# Designing a minibinder for UPF0178 protein EV213_103311

Target, from Bacillales: MSVFVDADACPVKDEVLQVSREYGIRVVFVASYSHFSPSAIGHWIYVDSAKESADMYIVNHVAENDVAITDDYGLAGLLLPKRVYVLTSRGKSIHEGNITLHLNQRFLSQKARMAGQRSKGPTAIKQSDKAHFATALDTLLAKLASAADREAE

Starting binder, 94 residues: MLSDKEKARRLVELYREGKRAAEAKDKEAIVRINDEGNELEADFLPELERVGELLERAIEEGDAEVAAVFFALYYGVDLPEELVDEIERLIRRQ

The predicted pose of the binder on its target:
Amino acid sequence: MSVFVDADACPVKDEVLQVSREYGIRVVFVASYSHFSPSAIGHWIYVDSAKESADMYIVNHVAENDVAITDDYGLAGLLLPKRVYVLTSRGKSIHEGNITLHLNQRFLSQKARMAGQRSKGPTAIKQSDKAHFATALDTLLAKLASAADREAE
Amino acid sequence: MLSDKEKARRLVELYREGKRAAEAKDKEAIVRINDEGNELEADFLPELERVGELLERAIEEGDAEVAAVFFALYYGVDLPEELVDEIERLIRRQ
């Protein structure tokens, strides 16, 4: 099992690495070349600058029961049929029961921007938000590690 | 066959090469640098206790660049130039 991170806009990459290594779980950060950071630590895959290339890399390389970190609900919609667990940078789990609501919200916000209406953009992530995310990821990985142990069931 | 210290020094070199490659927008260099960095880091990322010992030894030996690499790996943080400078200052105070 691995954790894939849509890293072009991920504000919690340090938290992903720090939490995941406590479970011995491999983390793969996927980003476009325009976001190359020579100081970054971790296992990084850089793709062409087209954002669809980073998305397609993740879709093409995830396996069943992998975890993906992304705020892109379009990508989440492609991952859920593959039985991939999706967690946002704010610590929200995206699953079949709630993805339609999130897609509708995104569609309506996008329509408002195209009509010239100002929509409320995402607020800057705070340190307490990062702690919330870390707790959510830890809870998810603990659950998945327990389920893996019970697979000998 | 690189020792742990030699791997850390190579990672510092890759950081500096990566800065130049990013400034030059040299995509082929970025790929090479990233691939080598991933390879060198692979043994350290899951080995928190061992990295902590390597960090302490690097500080005792006064090797700021090696200490900066193991600090970044130990705490899971980026390796910017300011980190090397800050560690060098701490070593000099001893």

The target site combines a helical face (D14, L17, Q18, R21, E22), strand residues (H43, W44, Y46) and loops that include Y33, F36 and P38 through G42. No design here has been made or tested, so all structures and outcomes are computed. Each trial starts from the current lead, the best design so far, and every swap is in the binder.

## Trial 1

What does N34Q do in helix 2?

Result: Predicted binding is sharply reduced, and the starting design stays. N34 hydrogen-bonds to the backbone of target W44 and rests against W44 and Y46. With glutamine, the binder cannot be reliably placed at all. The extra methylene may push the amide out of bonding position.

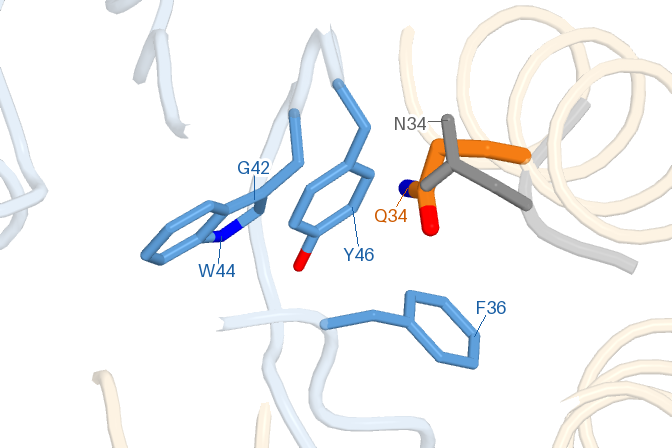
N34Q near target F36, G42, W44 and Y46, with the old side chain gray, the new one orange and target residues blue. Only one of the repeated predictions is pictured each time, with dashes for its possible hydrogen bonds; the text counts only contacts that most of the models share.

## Trial 2

How does E41Q, also in helix 2, fare?

Result: The modelled interface improves greatly, making this the current lead. Both side chains hydrogen-bond to the backbone of target G42, while close contact shifts from I41 to G42. A neutral amide probably costs less to bury than a carboxylate, and it can donate hydrogen bonds as well as accept them.

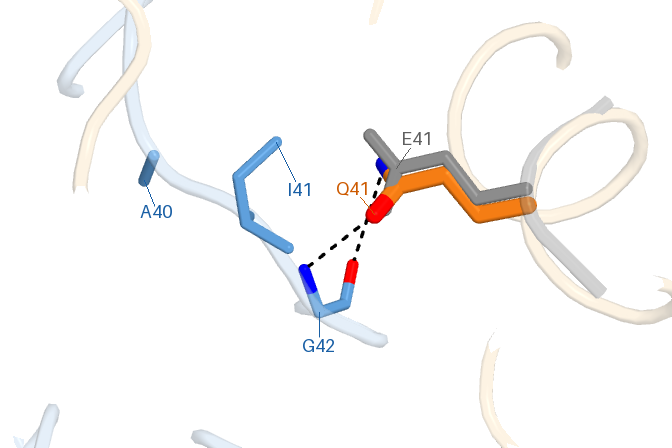
E41Q beside target A40, I41 and G42.

## Trial 3

What follows from the two loop swaps P46L/G76L?

Result: The pair is expected to help, and both are carried forward. P46 has no lasting target contact, whereas L46 meets target R21 and G24. G76 only grazes the target helix, while L76 lies against L17, Q18 and R21. Binder Q41 loses its snug fit with G42. Added nonpolar contact may explain the gain, but this trial cannot apportion it between the leucines.

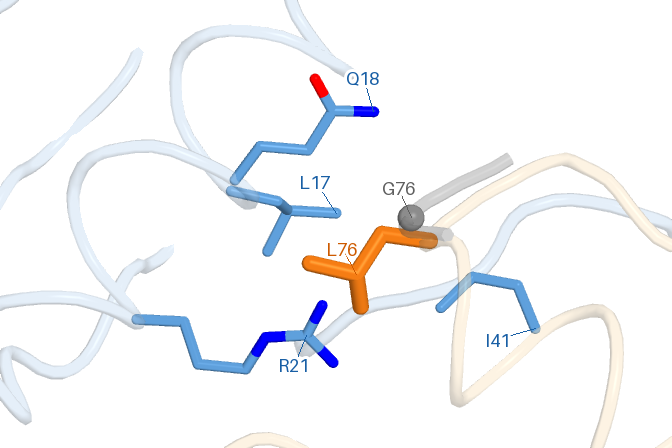
G76L with target L17, Q18, R21 and I41.

## Trial 4

What is the effect of G18M in helix 1?

Result: This is a much poorer predicted binder and is dropped. Methionine turns glycine's faint contact with target F36 and P38 into a close one, but binder L46 loses R21. The bulk may shift the whole binder, so that a local gain costs fit elsewhere.

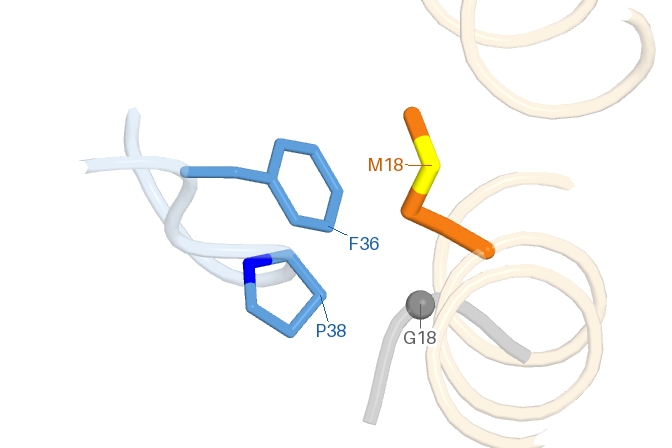
G18M next to target F36 and P38.

## Trial 5

How does the loop swap L45E compare?

Result: It ranks worse, so L45 stays. Leucine sits against target G42, whereas glutamate forms a salt bridge with target R26. Binder Q41 regains close contact with G42, and target I41 trades binder A72 for L76. The new charge pair apparently does not repay the loss of leucine's fit.

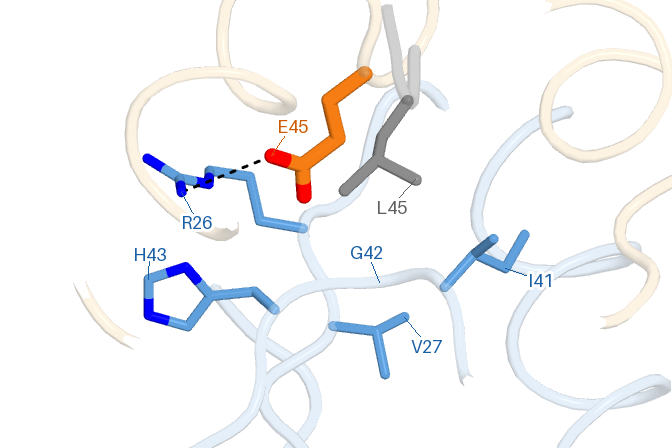
L45E among target R26, V27, I41, G42 and H43.

## Trial 6

What happens when L76G restores the loop glycine?

Result: Predicted binding is essentially unchanged, and the current lead keeps L76. Contact with target L17, Q18 and R21 fades, but binder Q41 settles against G42 and binder D78 forms a salt bridge with K13. This suggests that P46L supplied most of the gain in trial 3.

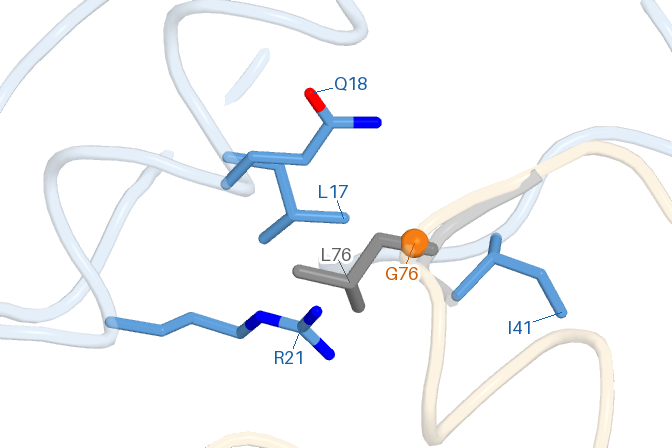
L76G facing target L17, Q18, R21 and I41.

## Trial 7

What comes of K27Y/D78T, in helix 2 and a loop respectively?

Result: The modelled interface deteriorates, and neither swap is kept. Position 27 exchanges a salt bridge with target D48 for contact with Y33. T78 removes a like charge near target D14 but only brushes S39, which D78 meets closely. Either loss could be responsible.

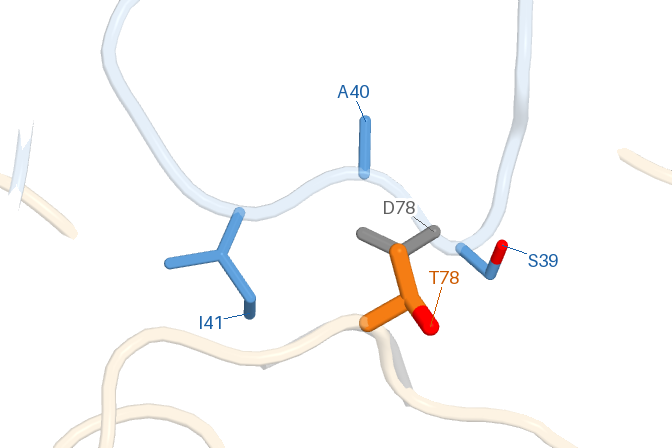
D78T near target S39, A40 and I41.

## Trial 8

What does L76K do in the loop after helix 4?

Result: The swap is expected to hurt badly, so leucine remains. Lysine still meets target L17 and R21 and gains a salt bridge with D14, but it loses Q18, and binder L46 loses R21. Since glycine is tolerated here, the likely problem is a long, positive side chain beside L17 and R21, more than the absence of leucine.

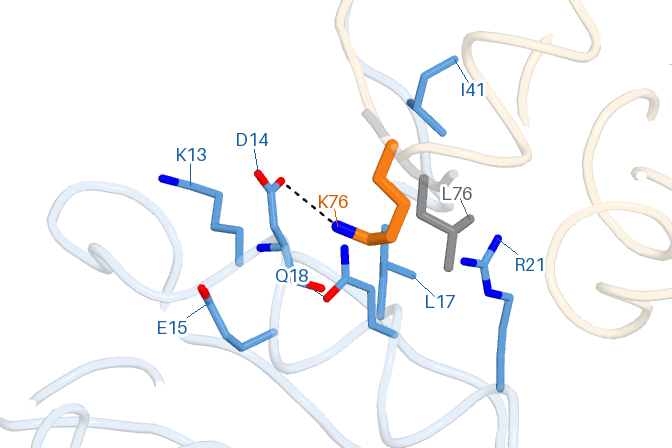
L76K with target K13, D14, E15, L17, Q18, R21 and I41.

## Trial 9

How does Y15F fare in helix 1?

Result: It ranks about the same, and Y15 stays. Tyrosine lies against target P38 and S39, while phenylalanine only skims P38. The hydroxyl and the closer contact seem to contribute little.

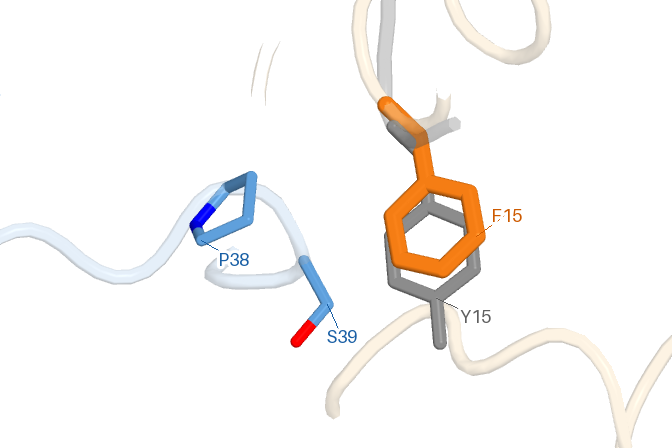
Y15F beside target P38 and S39.

## Trial 10

What is the effect of K19R/N38E, in helices 1 and 2?

Result: Predicted binding falls steeply, and both swaps are discarded. In the current lead, K19 is only just in reach of target P38, while N38 contacts H43 and hydrogen-bonds to the W44 backbone. The variant has no dependable modelled placement. Losing that amide is a plausible cause, but neither swap is tried alone.

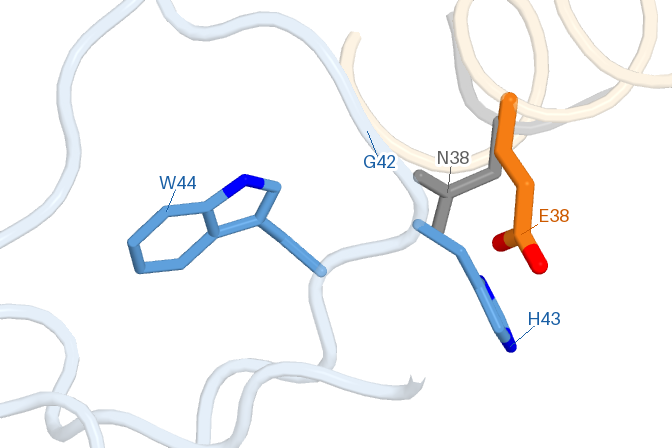
N38E near target G42, H43 and W44.

## Trial 11

What does L73V change in helix 4?

Result: The variant is a poorer predicted binder, so L73 is retained. The backbone hydrogen bond to target R21 survives, but contact with I41 disappears, and binder L46 loses R21. Valine is probably too short to reach I41.

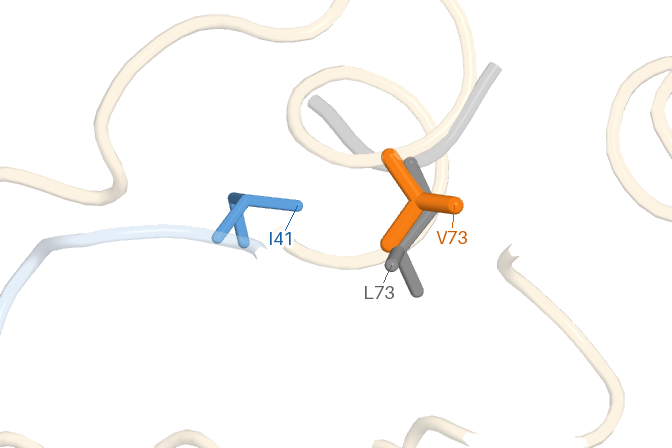
L73V opposite target I41.

## Trial 12

How does Y15W compare in helix 1?

Result: Predicted binding holds about level, leaving the current lead in place. Tryptophan meets target P38 and S39, as tyrosine does. Together with trial 9, this suggests that ring size matters little here.

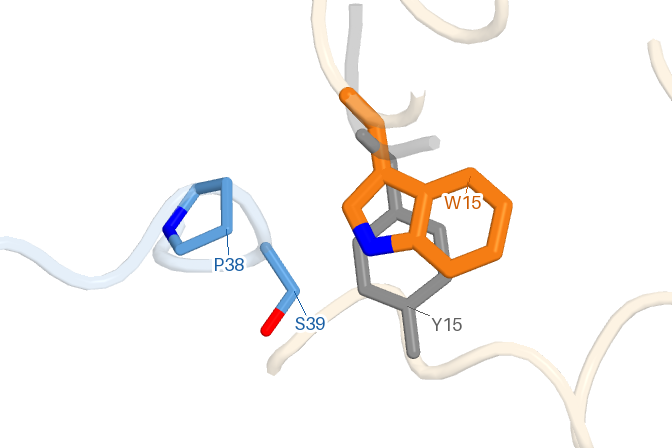
Y15W beside target P38 and S39.

## Trial 13

What follows from the loop swap L45F?

Result: It is expected to hurt and is not adopted. Phenylalanine keeps leucine's contact with target G42 and adds L17, so the contacts alone do not explain the decline. With both glutamate and phenylalanine faring worse, the position may need leucine's size and nonpolar character.

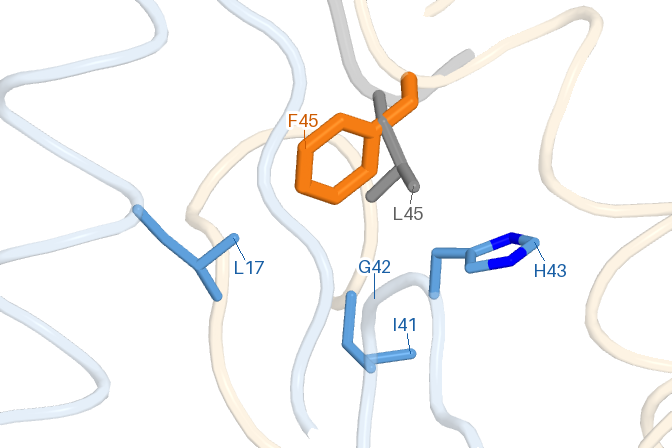
L45F among target L17, I41, G42 and H43.

## Trial 14

What does R92E do in helix 5?

Result: The design ranks about level with the current lead, which keeps R92. Neither side chain makes sustained contact with the target, which probably explains why reversing the charge matters so little.

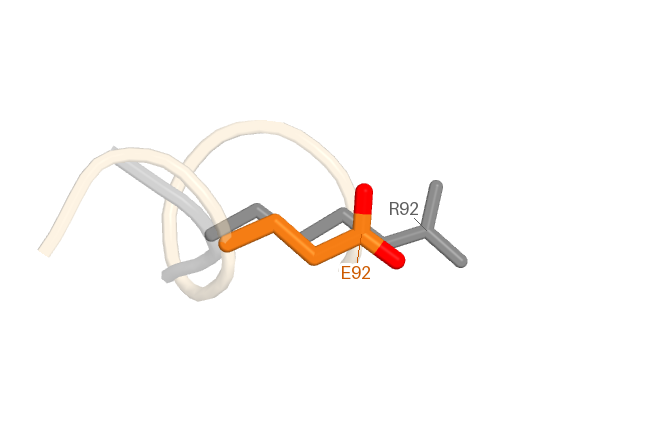
R92E, with no target residue near enough to draw.

## Trial 15

How does L48R fare in helix 3?

Result: Predicted binding is improved, and this becomes the current lead. Both side chains lie against target R21, and arginine also brings a like charge close to it. Arginines can stack despite their charges, but the contacts do not establish why this swap helps.

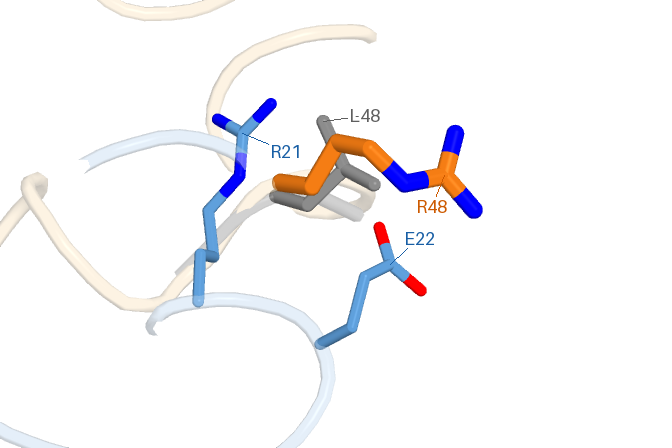
L48R near target R21 and E22.

## The best design

The best design carries E41Q/P46L/G76L/L48R. It is a far better predicted binder than the starting design, and its interface is modelled with confidence.

Final sequence: MLSDKEKARRLVELYREGKRAAEAKDKEAIVRINDEGNELQADFLLERERVGELLERAIEEGDAEVAAVFFALYYLVDLPEELVDEIERLIRRQ

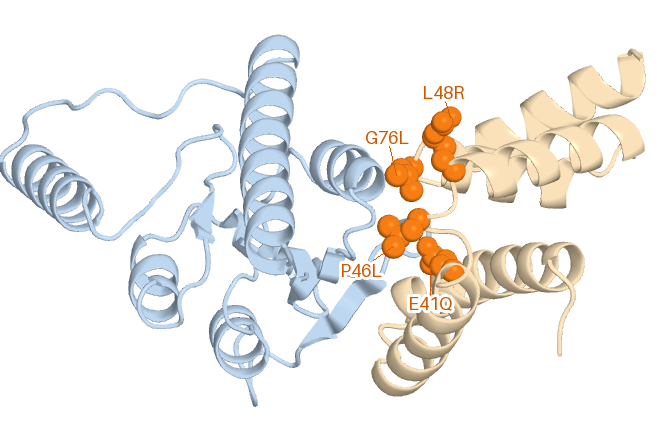
The final complex, with the target pale blue, the binder pale orange and side chains that differ from the start as orange spheres.

## What this target wants

The predictions favor neutral amides along the target's G42–W44 backbone: glutamine at binder position 41, asparagine at 34 and, less certainly, asparagine at 38. They favor leucine at 45 against target G42, at 73 against I41 and probably at 46 against R21, G24 and I25. Arginine outdoes leucine at 48. The binder backbone at 73–75 and 79 also hydrogen-bonds to target R21, Q18 and S39, though no trial isolates those bonds.

Binder position 15 accepts each aromatic tried, 76 takes leucine or glycine, and 92 tolerates either charge. The predictions argue against lengthening N34, replacing G18 with bulky methionine, shortening L73, or placing lysine at 76 or glutamate or phenylalanine at 45. K27Y/D78T and K19R/N38E are disfavored as pairs. Here, a new salt bridge or an added contact is not in itself enough to improve predicted binding.